User: A tryptophan on one helix marks the site on my target, an ANTAR domain-containing protein from Streptomyces. The binder is a nanobody, numbered sequentially.

Target: MTADIPASASPAEDAARGNAEHALERVRELQQENTQLHEAVRSHAVVDQAIGVVIATGRLRPEQGWNALVGVSQHTNIKLRHVAELVVEWARTGHLASDVRAELEQQLDRAHAPRPRG

Starting nanobody: QVQLQESGGGLVQPGGSLRLSCAASGFTFSEYNMSWVRQAPGEGREWVSYIEPGDGDPYYARSVKGRFTIARDNVKNTLYLLMDSLKSDDTAVYYCQRGRKGNLGSPPKIHWGQGTQVTVSS

Modelled complex:
């Protein structure tokens, strides 16, 4: 009775293993890209939400809302995304830290100032 | 002393492209948020784009999303704005601006350069 000899890797098995490894590497690359895109979408979404809050609060054009939000970030030294989160939370709760609220009010006042006659 | 020098502006036809550069010196460039700000005659300033410190995230005004790209070279201490699909509404003086420092609680002094004129006309 002949003993079964363990099969060694054949060319077809090696090719299939190589294809599987390539496919797994490709899946990993796509998952990383997908994660990065999702993070970018979430970051831009909260900023857009905050711009909407500022537009409504100040009765501004969208570019004025953007300028106001960026101005708050620059003058408070708080990341834009974090300012946006604070502003969106303020729309829900009525709470905004006094330093951020004061700067937002200044930015809204700047948005309503007459244009310089230049 | 902080210095920001913009270049690359000019006259271009609608649909055209330009690349703006801002050479920065006198500070640790990679530690600061950097921005492009534009101003048309008789208009207020508009933050067009900015980029977080280091290799941080870029952000864009809605009016330029998909057409403009901000980039920074922390080795050459240079900020770029690549402008594609230019329209007449993009006509303005463009300023480079040093904004906030990423790891400080106190707001830094804001500096900006002399500006470079971009004119989009047929």
């Amino acid at each position: 009775m002949t003993a079964d000899i363990p099969a060694s890797a054949s060319p077809a098995e090696d090719a299939a293993r190589g294809n599987a490894e390539h496919a797994l590497e490709r899946v990993r690359e796509l998952q990383q890209e997908n994660t990065q895109l999702h993070e970018a979408v979430r970051s831009h979404a909260v900023v857009d939400q905050a711009i909407g809050v500022v537009i409504a609060t100040g009765r501004l054009r969208p570019e004025q809302g953007w300028n106001a939000l960026v101005g708050v970030s620059q003058h408070t030294n708080i990341k834009l995304r974090h300012v946006a989160e604070l502003v969106v939370e303020w729309a829900r709760t009525g709470h905004l830290a006094s330093d951020v609220r004061a700067e937002l009010e200044q930015q809204l006042d700047r948005a309503h100032a007459p244009r310089p006659r230049g | 002393q902080v210095q920001l020098q913009e270049s690359g502006g000019g006259l271009v036809q609608p649909g055209g492209s330009l690349r703006l550069s801002c050479a920065a010196s006198g500070f640790t460039f990679s530690e600061y948020n950097m921005s492009w700000v534009r101003q048309a005659p008789g208009e207020g300033r508009e933050w067009v784009s900015y980029i977080e410190p280091g290799d941080g995230d870029p952000y864009y005004a809605r009016s330029v999303k998909g057409r403009f790209t901000i980039a920074r070279d922390n080795v050459k201490n240079t900020l770029y704005l690549l402008m594609d699909s230019l329209k007449s509404d993009d006509t303005a003086v463009y300023y480079c601006q040093r904004g906030r420092k990423g790891n400080l609680g106190s707001p830094p002094k804001i500096h900006w350069g002399q500006g470079t004129q971009v004119t989009v006309s047929s």

How do they meet?

Advisor: Every structure and binding outcome here is a computer prediction, with nothing measured experimentally. That tryptophan, target W66, touches binder W47, Y50, Y59 and A61. Binder N33 and S35 hydrogen-bond to target Q74, while the CDR3 loop lies along target H75 and the N77–K79 loop. Each design is compared with the baseline, the best so far.

User: Binder S106 grazes target N77. In the model, does S106→Y tighten or loosen the complex?

Advisor: It loosens the modelled complex, leaving no reliable pose. The bulky ring may fit poorly in this part of CDR3. S106 stays.

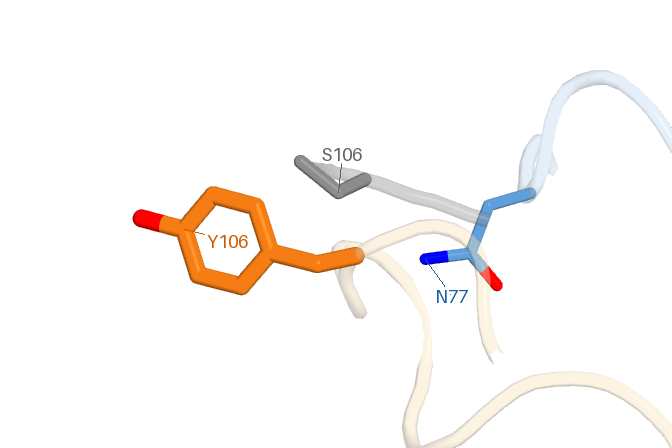
S106→Y overlaid on the baseline pose near target N77, with the old side chain gray, the new one orange and target residues blue. Only one of the repeated predictions is pictured each time, with dashes for its possible hydrogen bonds; some don't hold up in repeat predictions, and the text doesn't count them.

User: Binder Y59 hydrogen-bonds to target S43 and rests against H44, V47, W66 and L80. Binder R100 lies along target N77–K79, with a backbone hydrogen bond to Q74. Does the binder attach better after Y59→D + R100→T?

Advisor: No, it is predicted to attach less well, so neither is kept. Its placement is uncertain. Aspartate plausibly suits that largely hydrophobic patch poorly, though either substitution could be responsible.

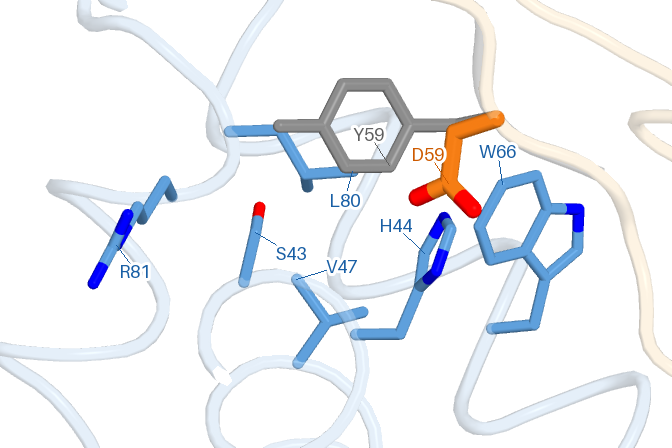
Y59→D overlaid on the baseline pose, with target S43, H44, V47, W66, L80 and R81.

User: Binder G99 brushes target Q74, binder R100 lines the target loop, and binder I110 leans on target H75. Does G99→R + R100→D + I110→M damage the interface?

Advisor: Yes, predicted binding suffers, and the baseline stands. No dependable pose emerges. Arginine might crowd the space glycine leaves, but its effect is not isolated.

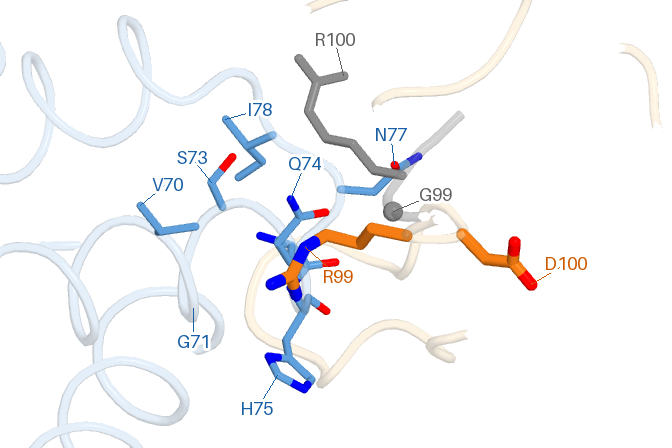
G99→R + R100→D overlaid on the baseline pose near target Q74, H75 and N77.

User: Binder N33 hydrogen-bonds to target Q74, binder E52 touches target K79, and binder P58 skims target H44. Is binding impaired by N33→L + E52→Y + P58→H?

Advisor: Yes, it is predicted to be impaired, and all three are dropped. The pose is unresolved. Leucine cannot form asparagine's side-chain hydrogen bonds, which is one possible cost.

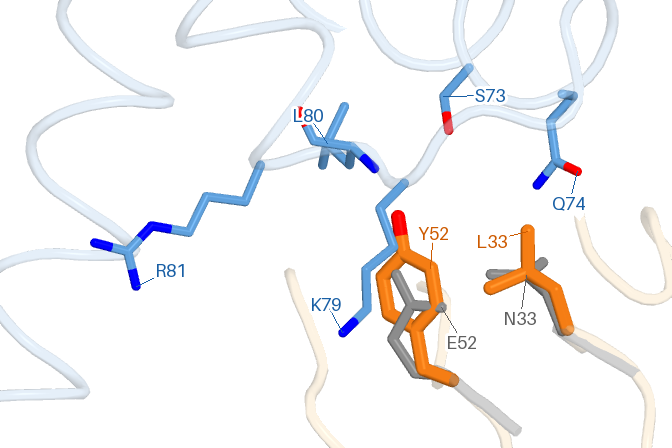
N33→L + E52→Y overlaid on the baseline pose near target Q74, K79 and R81.

User: Binder P107 sits against target H75. What happens to binding with P107→D?

Advisor: Predicted binding gets weaker, with no trustworthy placement. Proline may supply both a nonpolar contact and a loop shape that aspartate cannot. P107 stays.

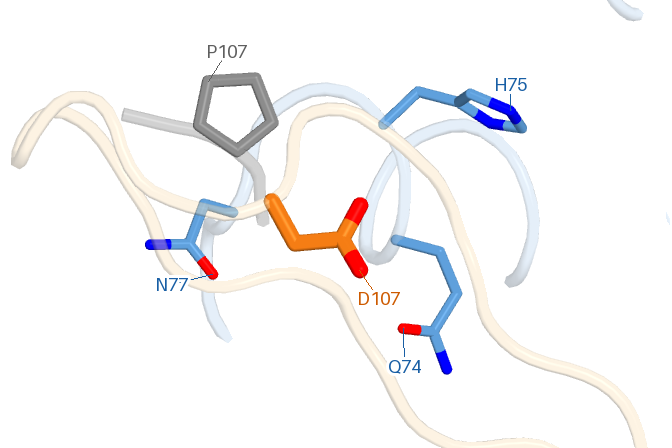
P107→D overlaid on the baseline pose beside target Q74, H75 and N77.

User: Binder D57, in CDR2, has no steady contact, while R100 meets target Q74 and N77–K79. Is the D57→I + R100→Y design a better binder than the baseline?

Advisor: Yes, it is the better binder in the prediction and becomes the baseline. I57 packs against target A40 and H44. Y100 covers target N77–K79 and hydrogen-bonds to the L80 backbone, while binder Y50 loses target V70. Added nonpolar packing and the new hydrogen bond could each help.

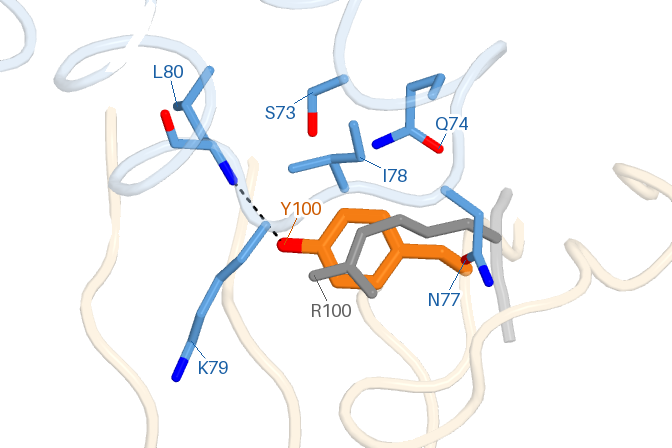
R100→Y with target S73, Q74 and N77–L80.

User: Binder I57 and Y100 hold those contacts, and G99 still brushes target Q74. Does I57→D + G99→K + Y100→E tighten or loosen the modelled complex?

Advisor: It loosens the modelled complex greatly, and the baseline stands. No pose is convincing. Lost packing at 57 or crowding at 99 could contribute, so this says little about glutamate at 100 alone.

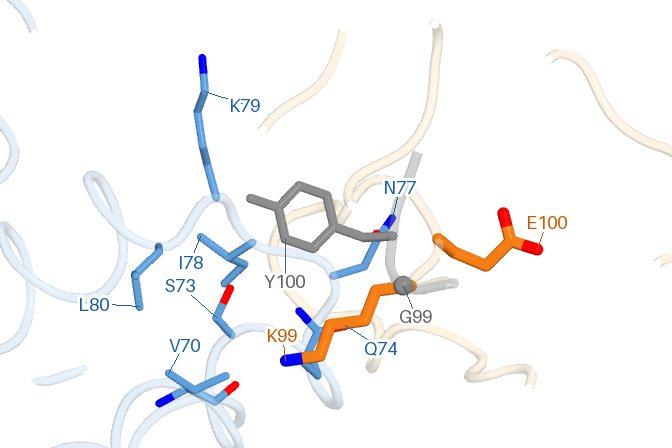
G99→K + Y100→E overlaid on the baseline pose near target Q74 and N77–L80.

User: Binder S106 lightly touches target N77. Does the binder attach better after S106→Q?

Advisor: No, it is predicted to attach about as before, so S106 remains. Glutamine finds no steady partner. A flexible polar side chain may be easier to accommodate here than tyrosine.

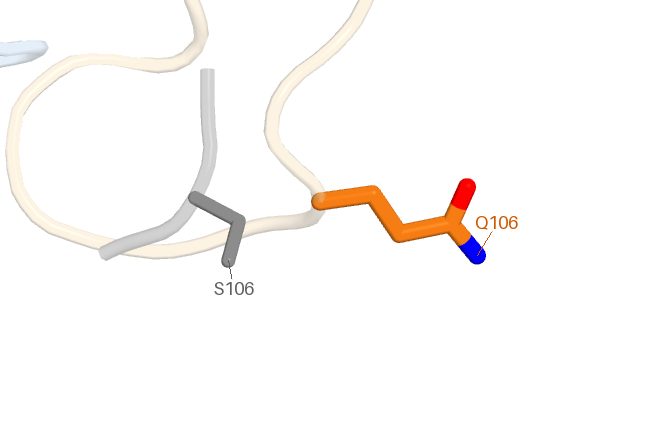
S106→Q, with the old binder overlaid on the new pose and no target residue close enough to draw.

User: Binder Y50, in CDR2, rests on target L80. Does Y50→G damage the interface?

Advisor: Yes, predicted binding suffers badly, and the binder has no reliable placement. Removing the whole side chain probably leaves a cavity and may make the strand too flexible. Y50 stays.

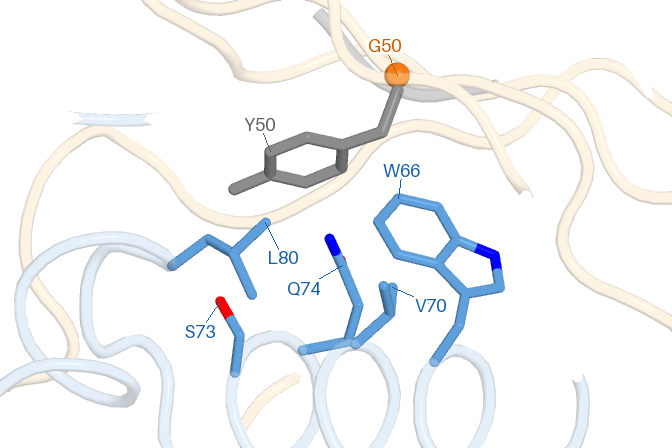
Y50→G overlaid on the baseline pose, with target W66, V70, S73, Q74 and L80.

User: Binder G105, in CDR3, has no lasting target contact. Is binding impaired by G105→Q?

Advisor: No, predicted binding is preserved, though without a gain G105 stays. Glutamine also makes no steady contact, perhaps facing solvent. Binder Y100 loses its packing against target K79 at no evident cost.

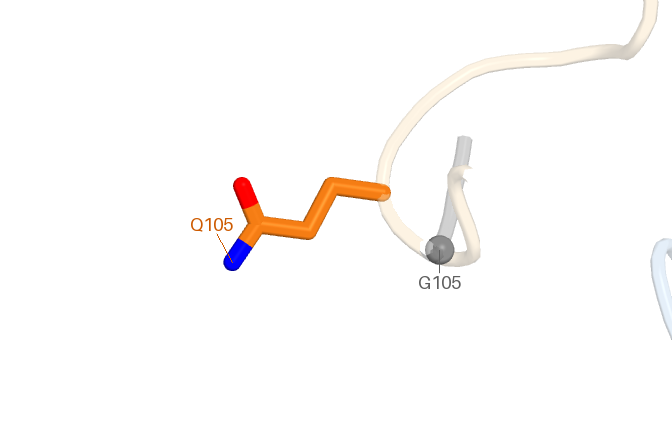
G105→Q, with the old binder overlaid on the new pose and no target residue close enough to draw.

User: Binder Y50 touches target L80, binder Y59 covers the patch around target W66, and binder Y100 lines target N77–L80. What happens with Y50→H + Y59→L + Y100→T?

Advisor: Predicted binding gets much weaker, and none is kept. The pose is uncertain. Shrinking three large rings together probably removes packing across the site.

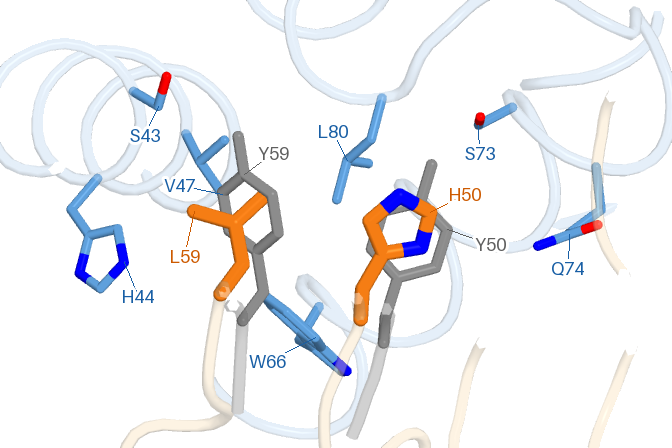
Y50→H + Y59→L among target H44, V47, W66, Q74 and L80.

User: Binder P58 now makes a backbone hydrogen bond to target H44. Is the P58→A design a better binder than the baseline?

Advisor: Yes, it is predicted to be better and becomes the baseline. A58 keeps the same bond, so contacts do not explain the gain. Removing proline's ring may let CDR2 settle more comfortably.

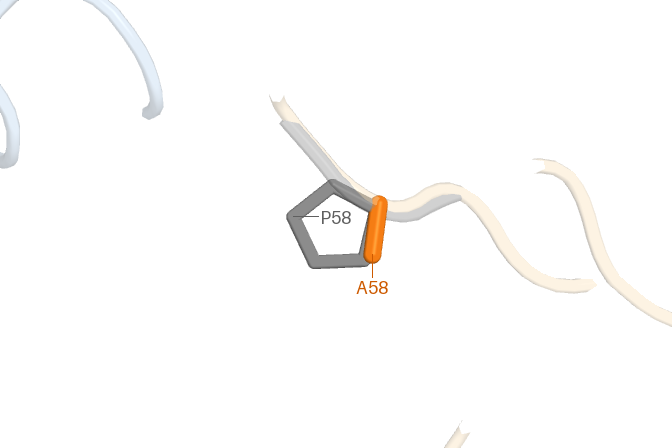
P58→A, with no target residue close enough to draw.

User: Binder Y50 and Y100 still meet target L80 and the adjoining loop, and binder P108 rests against target H75 and N77. Does Y50→T + Y100→T + P108→R tighten or loosen the complex?

Advisor: It loosens the computed complex sharply, leaving no credible pose, and the baseline stands. All three residues provide packing that their replacements may fail to reproduce.

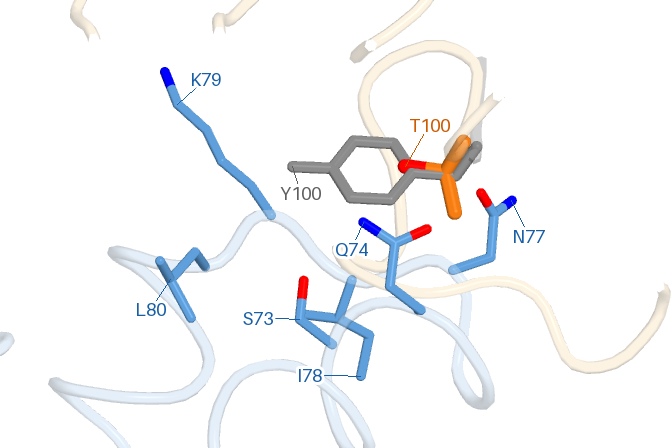
Y100→T overlaid on the baseline pose beside target S73, Q74 and N77–L80.

User: Binder P53, in CDR2, makes no consistent contact. Does the binder attach better after P53→A?

Advisor: Yes, it is predicted to attach better, and this becomes the baseline. A53 only grazes target K79, but binder E31 and N33 gain backbone hydrogen bonds to target N77, and binder Y32 packs against it. Binder N33 loses its bond to target Q74, binder R45 its bond to target N67, and binder Y100 its packing on target N77. A freer CDR2 may let neighbouring CDR1 reach the target loop.

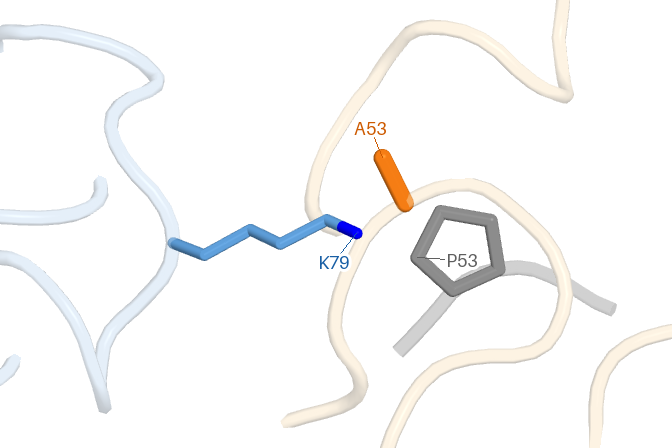
P53→A beside target K79.

User: Binder M34, in CDR1, skims target Q74. Binder Y59 covers target S43, H44, V47, W66 and L80. Binder Y100 now touches target H75 and pairs backbone to backbone with Q74 and N77. Does M34→F + Y59→F + Y100→E damage the interface?

Advisor: No, predicted binding benefits, and all three enter the baseline. F34 still only skims target Q74, and F59 covers the same patch, suggesting the hydroxyl is dispensable. E100 loses the packing but extends its backbone bonding to target T76. Binder S35 and Q97 gain contacts with target Q74, while binder E43 loses its salt bridge to target R115. A closer fit around Q74 may explain the gain, but no substitution can take sole credit.

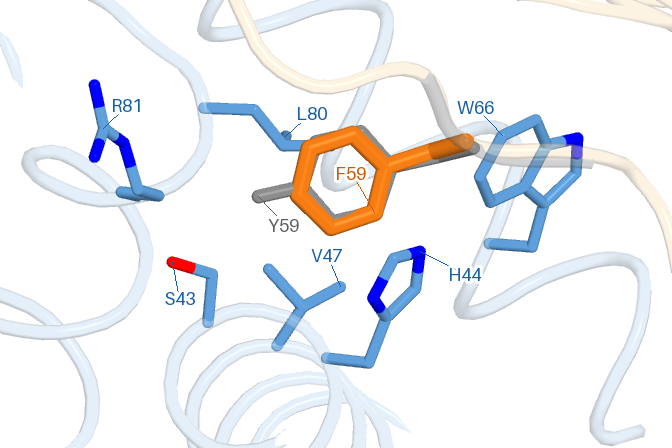
Y59→F among target S43, H44, V47, W66, L80 and R81.

User: Binder I57 now only brushes target E39, A40, S43, H44 and R81. Is binding impaired by I57→F?

Advisor: No, predicted binding is preserved at about the same level, so I57 stays. F57 packs against target E39, A40, S43 and R81, and binder F59 also reaches R81. This largely polar edge may offer little reward for extra hydrophobic bulk.

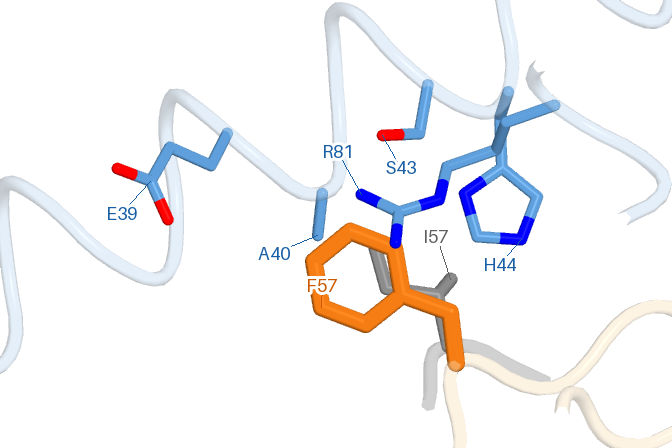
I57→F beside target E39, A40, S43, H44 and R81.

User: Binder F59 fills the patch around target W66, and binder R98, in CDR3, grazes target Q74. What happens with F59→S + R98→H?

Advisor: Predicted binding gets far weaker, with no dependable pose, and neither is kept. Small, polar serine probably leaves the patch uncovered, although R98→H may contribute.

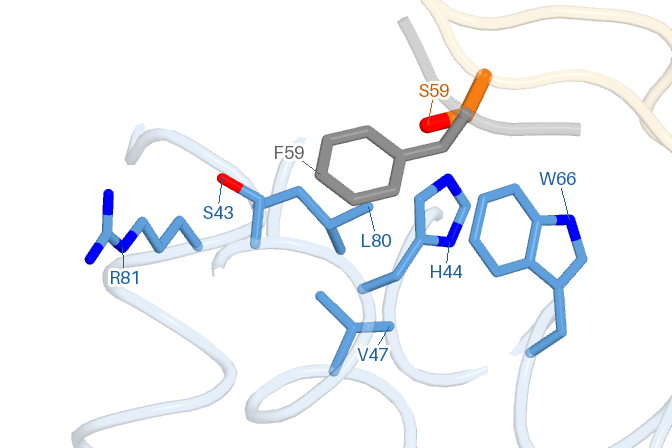
F59→S overlaid on the baseline pose, with target S43, H44, V47, W66, L80 and R81.

User: Which design ranks best overall?

Advisor: The one carrying M34→F + P53→A + D57→I + P58→A + Y59→F + R100→E, which is predicted to bind far better than the start, with a confidently modelled interface.

Its sequence: QVQLQESGGGLVQPGGSLRLSCAASGFTFSEYNFSWVRQAPGEGREWVSYIEAGDGIAFYARSVKGRFTIARDNVKNTLYLLMDSLKSDDTAVYYCQRGEKGNLGSPPKIHWGQGTQVTVSS

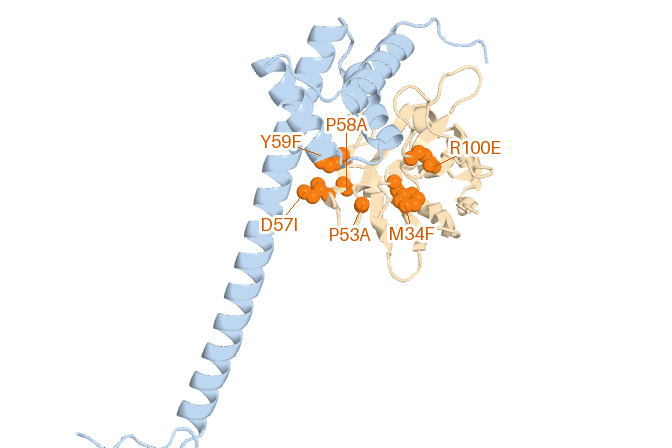
The whole final complex, with the target pale blue, the binder pale orange and side chains that differ from the start as orange spheres.

User: What does this target want from a binder?

Advisor: The predictions favor an aromatic core. Binder F59 covers target V47, W66 and L80, binder Y50 meets target S73, Q74 and L80, and binder W47, never varied, lies against target N67, V70 and G71.

Beside that core, they favor hydrogen bonds to target Q74 and the N77 loop, from small polar side chains at binder 33 and 35 and the backbone at 31, 97 and 100. Binder E52 adds a salt bridge to target R81. In the binder, alanine is favored over proline at 53 and 58, and isoleucine or phenylalanine serves at 57.

They argue against stripping the ring from binder 50, or placing tyrosine at 106 or aspartate at 107. Small polar residues at 59 and long, positively charged ones at 99 also look best avoided, though these appear only alongside other substitutions.